# Substitutions at the interface of an antibody Fv and a bacterial restriction endonuclease

The target is a bacterial restriction endonuclease: MQELVSGILKGMGYKTLISPKGADRGKDIIASPDGLGLENPKIMVEVKHRTNTTMGSQEIRSFLGGLRSGDKGLYVSTGGYSKDARYEAERANIPITLIDLEMLVRLIIQHYDNFDSDTRALIPLKKIYWPV

The starting Fv, numbered sequentially along each chain: VH: QVQLVQSGAEVVKPGASVKVSCKASGYDILPDIIHWVRQAPGQGLEWIGSIPALFGGTNYAQKFQGRATLTVDTSISTAYMELSRLRSDDTAVYYCTRKETDLRGSYYVWGKGTTVTVSS VL: DIVMTQTPLSLSVTPGQPASISCKSSQSLLLSNGITNLSWYLQKPGQSPQSLIYKVSNRASGVPDRFSGSGSGTDFTLKISRVEAEDVGVYYCGQERPHPMTFGSGTKVEIK

Predicted complex (target, then binder):
């Protein structure tokens, strides 16, 4: 899942760095125009692939606590978000965008033409057009 | 029919700012990247910058860094380009454009443009 | 920044005759993923630009087959096999990767 989200961001024109595993509040991906995370905007990305688990306000608050002024947050949850989680994101002082599974699919369709070969291999186009 | 609907013509004085809008009609702007391009009278096309509607990670051409501000209001599917400290050479038609994707690939769809005239 | 150089800057064409426009980039446009994002646009008098060709050789939706694109690396060509009155306008090439997006200076096509 992290590799797919990284590939989508690359297809949108960003350079990405996937963070090593094991950090408590580590971000999964850092995206930026330069790929080093040194230039603004620096996009800090968290990915949760738990299709049966909605993200609550605590998960959003924890992610926000790891961000710095000038960062932009991108949270991806295939299980979606509670109303309290969406409220927490809306009121946050640091810009954060919540992406659910539906929006993830829409991003894939919109940017698929610009995916590299490795990213296309993770999501063959025929699976996108097969609704079941 | 998907369209990019831009705000009307503006006449502004040197030193002022202008804010041009670009509303996505017929679809949700959220998965798009919106590009802004201008064309001075009798001149070619000049890229100003781009903004992903969903999360606002802007890119600016170096010439416009610090003067241009790109934003998106996702609740009304509208992108904005604000240009500050206007000079007479900022007189141009300002276009928004986005990449429309089909099964074979993708190509750009353009708004009709907004004429900005900087006049003393 | 990638400089896009178009030639000629102006064409006057008899209806029904072919036309050819060259676009040269200051660097190769071939990306590491094997894609070349070179596009051609037509701006008819009083209109916004419209896409003709994307990824060097693919026609955008609704573009007649008399328009064709070719090229690789740094050298690209737009061909119109039989120019019609509705083809009048300014033609631009453009690239979208790498940043910033850059465009050729344009080629004005007129009917003689």
């Amino acid at each position: 899942m992290q590799e797919l989200v990284s590939g989508i961001l690359k297809g949108m024109g960003y350079k990405t760095l996937i963070s090593p595993k094991g950090a408590d509040r580590g971000k999964d991906i850092i995206a930026s125009p330069d790929g080093l995370g040194l230039e603004n905007p620096k996009i800090m990305v968290e990915v949760k692939h738990r299709t049966n688990t909605t993200m609550g306000s605590q998960e959003i608050r924890s992610f926000l606590g790891g961000l710095r002024s000038g960062d932009k947050g991108l949270y991806v949850s295939t299980g979606g978000y509670s109303k309290d989680a969406r409220y927490e994101a809306e009121r946050a002082n640091i810009p954060i965008t919540l992406i659910d599974l539906e929006m993830l699919v829409r991003l894939i369709i919109q940017h698929y033409d610009n995916f590299d070969s490795d990213t296309r291999a993770l999501i063959p186009l025929k699976k996108i057009y097969w609704p079941v | 029919q998907v369209q990019l609907v831009q705000s009307g013509a503006e006449v502004v004085k040197p030193g002022a700012s202008v804010k041009v809008s670009c509303k996505a009609s017929g679809y949700d702007i959220l998965p798009d990247i919106i590009h802004w391009v201008r064309q001075a009278p009798g001149q070619g096309l000049e890229w100003i910058g781009s903004i992903p509607a969903l999360f606002g990670g802007t890119n600016y051409a170096q010439k416009f860094q610090g003067r241009a501000t790109l934003t998106v209001d996702t609740s009304i599917s509208t992108a904005y380009m604000e240009l500050s400290r206007l000079r007479s050479d900022d007189t141009a038609v300002y276009y928004c454009t986005r990449k429309e994707t089909d099964l074979r690939g993708s190509y750009y769809v353009w708004g009709k443009g907004t004429t900005v005239t900087v006049s003393s | 920044d990638i400089v896009m150089t178009q030639t000629p800057l102006s064409l006057s064409v008899t209806p029904g005759q072919p036309a050819s426009i060259s676009c040269k980039s200051s660097q190769s446009l071939l990306l590491s993923n094997g894609i070349t994002n070179l596009s051609w646009y037509l701006q008819k008098p009083g209109q916004s630009p419209q896409s003709l060709i994307y990824k060097v050789s693919n026609r955008a939706s609704g573009v007649p087959d008399r328009f064709s694109g070719s090229g690789s690396g740094t050298d690209f060509t737009l061909k119109i096999s039989r120019v019609e009155a509705e083809d009048v306008g300014v033609y631009y090439c453009g690239q979208e990767r790498p940043h910033p997006m850059t465009f050729g200076s344009g080629t004005k096509v007129e009917i003689k």

Structures and binding changes here are computed, not measured, and reflect how a prediction model judges each variant's interface.

## Heavy CDR-H1 and CDR-H2

The first step is heavy Ile33→Gly, and the modelled interaction gets much weaker. In the starting design, this CDR-H1 isoleucine rests against target Met12 and His111. With glycine, the model cannot place the antibody reliably, so there are no new contacts to read. Removing the side chain probably leaves a gap and loosens the loop. Ile33 stays.

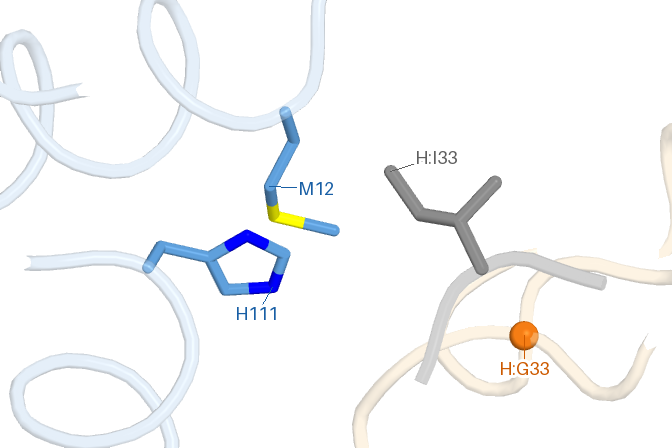
Heavy Ile33→Gly beside target Met12 and His111, with the old side chain in gray, the new residue in orange and the target's residues in blue. Only one of the repeated predictions is pictured each time, with dashes for its possible hydrogen bonds; only those that persist from model to model count as bonds in the text.

Heavy Leu54→Thr, in CDR-H2, ranks far below the starting design. The leucine lies against target Thr97, Ile99, Met103 and Leu107, and forms a backbone hydrogen bond with Thr97. The variant yields no trustworthy complex. Threonine is shorter and partly polar, which likely suits this greasy patch poorly, so the leucine is retained.

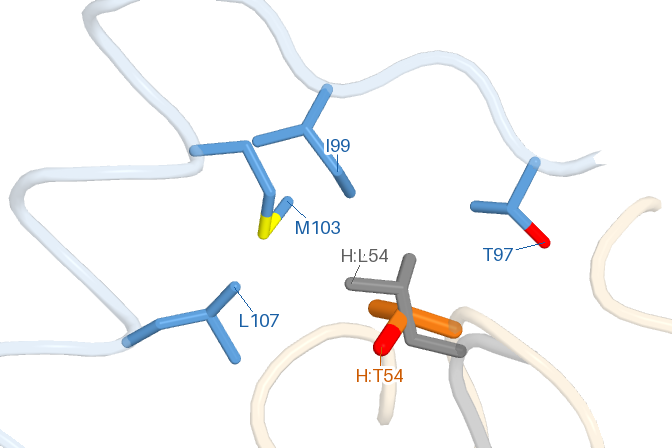
Heavy Leu54→Thr with target Thr97, Ile99, Met103 and Leu107.

## Heavy CDR-H3 and the helix around target Gln110

With heavy Thr101→Val, the design ranks better. The threonine touches target Gln110 and hydrogen-bonds to its backbone. Valine has nearly the same shape, with a methyl in place of the hydroxyl. It gives up the bond, keeps the Gln110 contact and adds target Ile109, suggesting that nonpolar packing is worth more here.

Other loops adjust and may contribute. Heavy Leu30 reaches target Thr97 and heavy Pro31 reaches target Met103, while heavy Leu54 trades target Thr97 and Ile99 for Met12. This becomes the best design so far, and Val101 is carried forward.

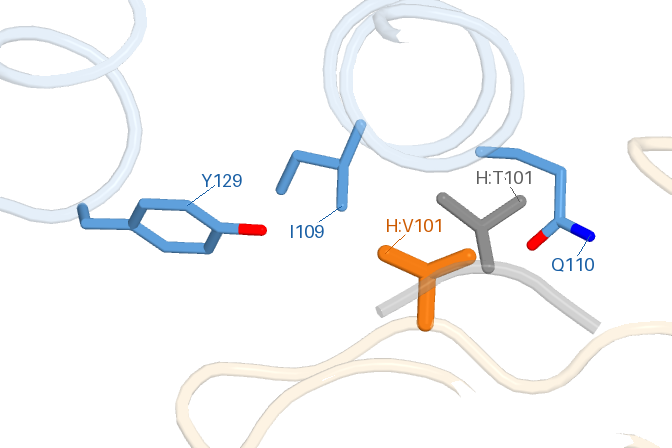
Heavy Thr101→Val with target Ile109, Gln110 and Tyr129.

## Around target Met12 and Tyr14

Heavy Pro52→Asn is predicted to be severely damaging and is dropped. The CDR-H2 proline sits against target Tyr14, and the asparagine variant has no dependable docked position. Proline offers the aromatic ring a compact nonpolar surface, which a polar amide presumably replaces badly.

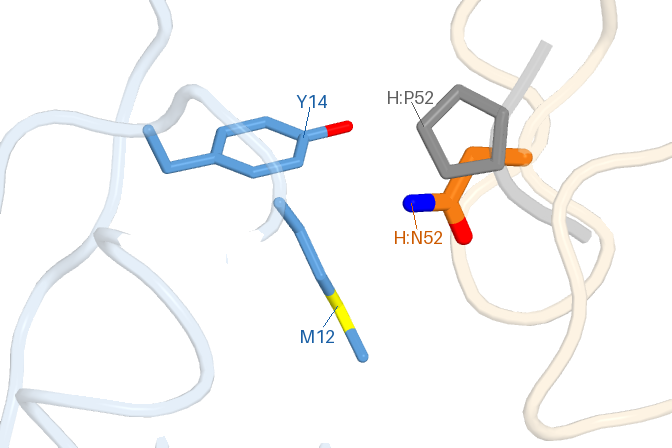
Heavy Pro52→Asn next to target Met12 and Tyr14.

Heavy Ile33→Phe ranks lower than the best design so far. At this stage the isoleucine's partner is target His111. Phenylalanine meets target Met12 and Tyr14 instead, and the antibody shifts. Heavy Pro31 and Asp32 gain contact with target Gln110, but heavy Leu30 leaves target Thr97, and Pro31 leaves target Met103 and Arg106. The ring seems too bulky to fit without displacing CDR-H1. Together with the glycine result, this argues for keeping a medium-sized side chain.

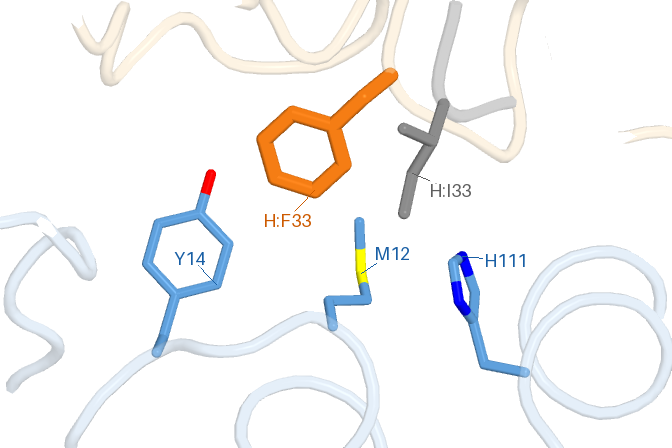
Heavy Ile33→Phe among target Met12, Tyr14 and His111.

Heavy Pro52→Val + heavy Gly57→Ala leaves the ranking about level. Val52 only grazes target Met12 and Tyr14. Further along CDR-H2, Gly57's faint contact with target Pro33 gives way to similarly faint ones between alanine and target Tyr14 and Pro41. Heavy Phe55 and Gly56 lose their backbone hydrogen bonds to Tyr14, while heavy Leu54 regains target Thr97. The pair is not adopted, but it suggests that a small nonpolar residue can stand in for proline, at least alongside Ala57.

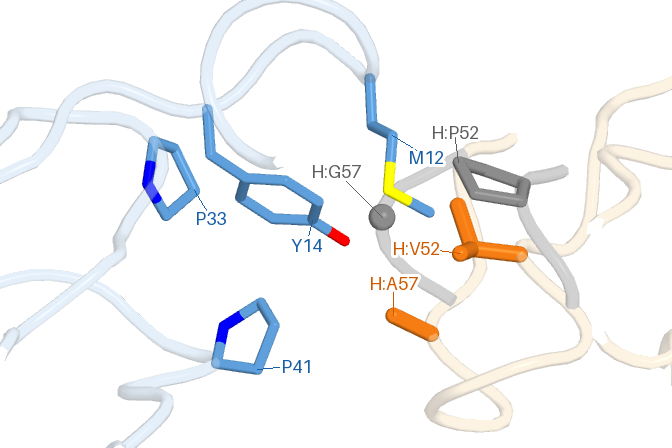
Heavy Pro52→Val + heavy Gly57→Ala with target Met12, Tyr14, Pro33 and Pro41.

## Heavy loops facing the target's strands

Heavy Leu30→Asp makes the design far less likely to bind, by the model. The CDR-H1 leucine spans target Thr97 and Met103, whereas aspartate keeps only Met103. Heavy Leu54 moves from target Met12 back to Thr97, and heavy Phe55 loses its backbone bond to target Tyr14. A salt bridge gained between heavy Asp28 and target Arg106 does not rescue the variant. The likely cost is stripping water from a carboxylate to set it against methionine, and Leu30 remains.

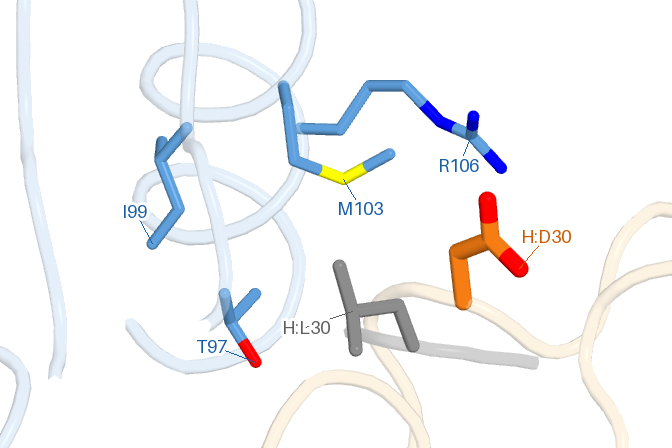
Heavy Leu30→Asp with target Thr97, Ile99, Met103 and Arg106.

The next step, heavy Asp32→Ser + heavy Phe55→Asp, ranks far worse and is discarded. Asp32 in CDR-H1 only brushes target Gln110. Phe55 nestles against target Tyr14, Ile43 and Leu74, with a backbone hydrogen bond to Tyr14. The model finds no convincing arrangement for the variant. Putting a charge in that hydrophobic cluster is the natural suspect, though this step alone cannot separate the substitutions.

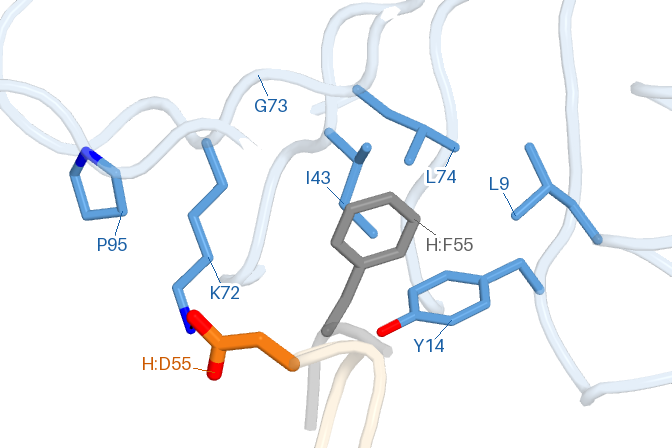
Heavy Phe55→Asp with nearby target residues, including Leu9, Tyr14, Ile43 and Leu74.

On its own, heavy Gly57→Ala is predicted to be tolerated, with no real change in rank. Where glycine just skims target Pro33, alanine now contacts target Tyr14, Pro41 and Ile43 and makes a backbone hydrogen bond to Tyr14. Heavy Leu54 and Ser106 also gain contacts, but heavy Phe55 and Gly56 lose their bonds to Tyr14. These changes may simply offset one another, so a longer contact list need not mean a better design. Gly57 stays.

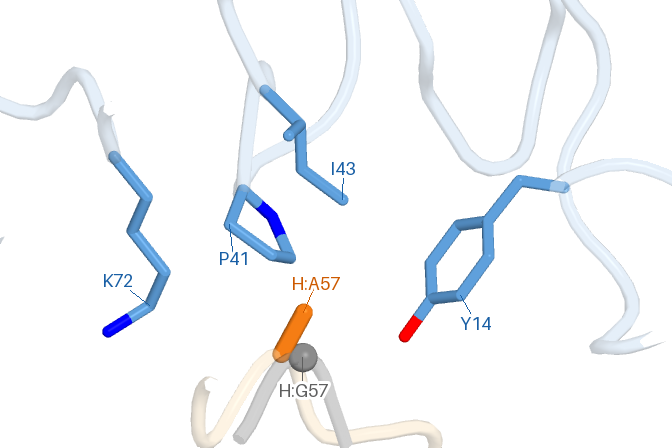
Heavy Gly57→Ala near target Tyr14, Pro41, Ile43 and Lys72, with the earlier binder superimposed on the new pose.

## CDR-H1, CDR-H3 and light CDR-L1

After heavy Asp32→Ser + heavy Asp102→Asn, the modelled interaction is about as strong as before. Ser32 drops the marginal contact with target Gln110, and position 102 in CDR-H3 has no lasting partner in either form. Heavy Pro31 also slips off target Arg106. Neither substitution is kept, but both charges look dispensable. That points more firmly to Phe55→Asp as the problem in the earlier pair.

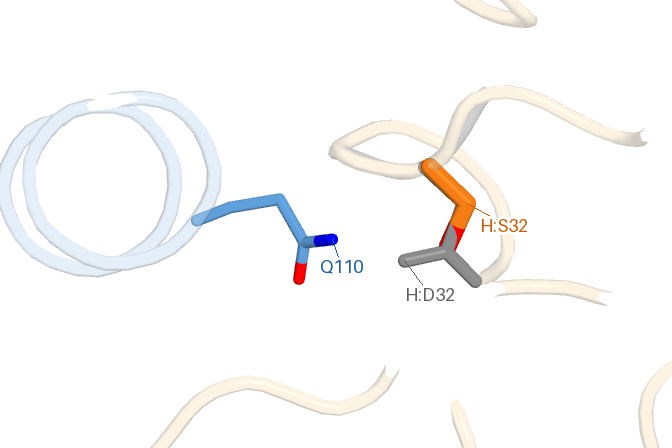
Heavy Asp32→Ser beside target Gln110.

Heavy Ile33→Tyr + light Asn33→His ranks much lower and is set aside. The tyrosine leaves target His111 to lie against Met12 and hydrogen-bond to its backbone. In CDR-L1, Asn33 bonds to the backbone of target Asp113 and Phe115. Histidine keeps the Asp113 bond but exchanges the other for a bond and packing with target Arg120.

Despite some gains elsewhere, heavy Leu30 loses target Thr97, heavy Leu54 loses Met12, and heavy Phe55 loses its bond to target Tyr14. Trouble from an aromatic ring at heavy 33 would fit the phenylalanine result, but the histidine may share the blame.

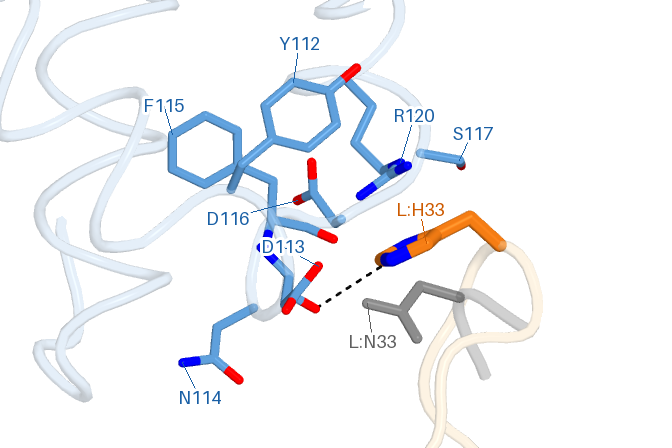
Light Asn33→His with the target's Tyr112 to Ser117 stretch and Arg120.

## The CDR-H2 tip and light CDR-L3

With heavy Leu54→Ala + heavy Gly57→Leu, the modelled interaction gets weaker. Ala54 loses the leucine's contact with target Met12 and makes only a backbone hydrogen bond to target Thr97. Leu57 reaches much further than glycine, covering target Tyr14, Pro33, Pro41 and Ile43 and forming a backbone bond to Tyr14.

The antibody shifts, heavy Leu30 comes off Thr97, and heavy Phe55 and Gly56 lose their Tyr14 bonds. Bulk at 57 apparently cannot replace bulk at 54, although either substitution could be responsible. Neither is carried forward.

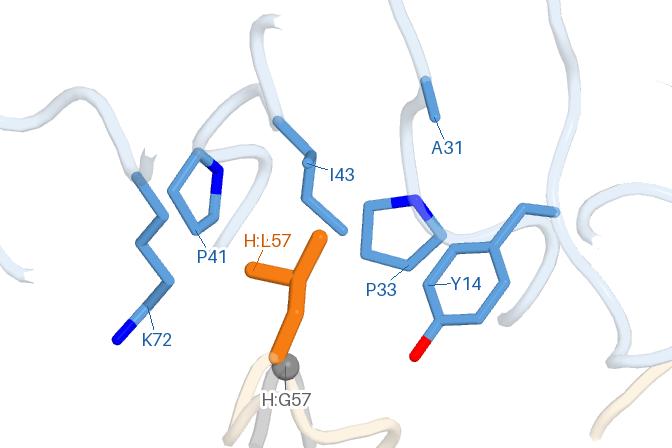
Heavy Gly57→Leu near target Tyr14, Pro33, Pro41 and Ile43, with the earlier binder overlaid on the new pose.

Heavy Gly56→Glu + light Pro100→Ser is predicted to be advantageous. Heavy 56 exchanges its backbone bond to target Tyr14 for a salt bridge with target Lys72, beside the hydrophobic cluster that holds heavy Phe55. Light 100, in CDR-L3, makes no persistent contact before or after. However, nearby light Pro98 gains target Met12, light Asn33 reaches target Arg120, and heavy Lys99 forms a salt bridge with target Asp113.

The gain could come from the new charge pairs, from CDR-L3 settling differently without Pro100, or from both. The two substitutions enter the best design so far together.

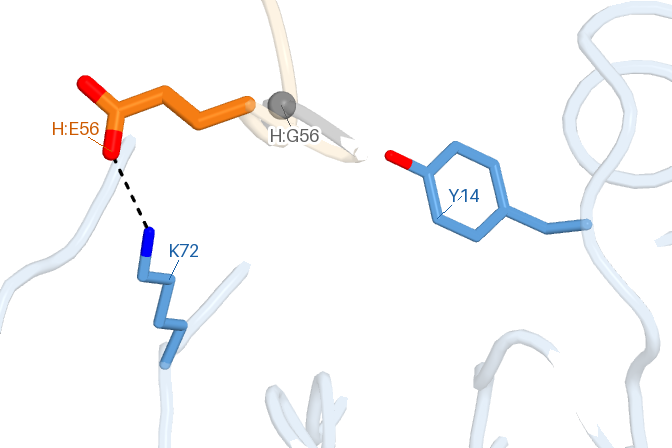
Heavy Gly56→Glu with target Tyr14 and Lys72.

Heavy Glu56→Trp ranks about the same as that design. Tryptophan loses the salt bridge but restores the backbone bond to target Tyr14 and spreads over target Pro41, Ile43, Lys72, Gly73, Pro95 and Ile96. Target Arg106 meanwhile loses heavy Tyr27 and forms a salt bridge with heavy Asp28. Broad packing seems able to compensate for the lost charge, so the bridge to Lys72 does not look essential. Glu56 is retained.

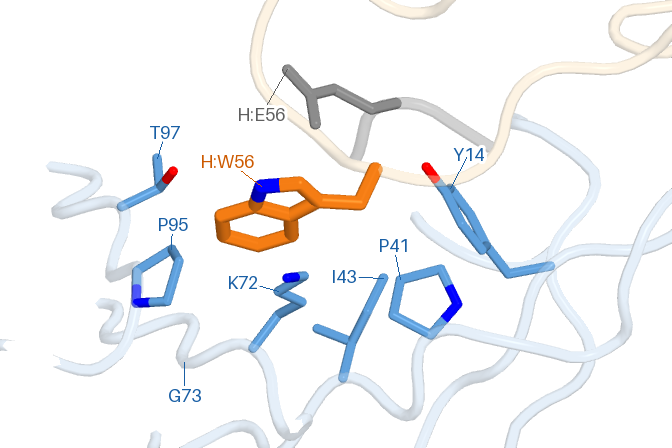
Heavy Glu56→Trp with surrounding target residues, including Tyr14, Pro41, Ile43, Lys72 and Pro95.

## The whole interface

The best design overall carries heavy Gly56→Glu + heavy Thr101→Val + light Pro100→Ser. It ranks far better than the start, and its interface is predicted with confidence.

Its sequence: VH: QVQLVQSGAEVVKPGASVKVSCKASGYDILPDIIHWVRQAPGQGLEWIGSIPALFEGTNYAQKFQGRATLTVDTSISTAYMELSRLRSDDTAVYYCTRKEVDLRGSYYVWGKGTTVTVSS VL: DIVMTQTPLSLSVTPGQPASISCKSSQSLLLSNGITNLSWYLQKPGQSPQSLIYKVSNRASGVPDRFSGSGSGTDFTLKISRVEAEDVGVYYCGQERPHSMTFGSGTKVEIK

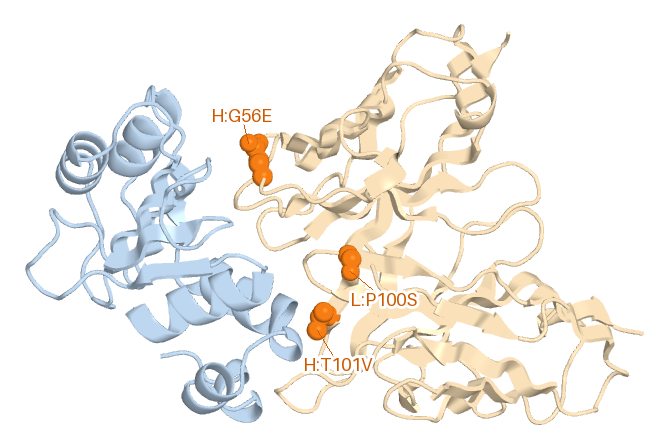
The final complex, with the target in pale blue, the binder in pale orange and the side chains that differ from the start as orange spheres.

The predictions favor a nonpolar core on the heavy chain. Leu30 covers target Thr97 and Met103, Ile33 meets target His111, Leu54 lies against target Met12 and Leu74, and Phe55 sits among target Tyr14, Ile43 and Leu74. Heavy 52 appears to need a compact nonpolar residue facing Tyr14, and heavy 101 does better as valine than threonine beside target Ile109 and Gln110.

Around that core, the favored design pairs heavy Lys99 and light Lys55 with target Asp113, though neither lysine is varied here. With serine at light 100, heavy 56 can face target Lys72 as either glutamate or tryptophan. Heavy 57 accepts glycine or alanine, and heavy 32 and 102 need not be acidic.

The predictions argue against glycine or an aromatic ring at heavy 33, a shorter side chain at heavy 54, and polar or charged replacements at heavy 30, 52 and probably 55.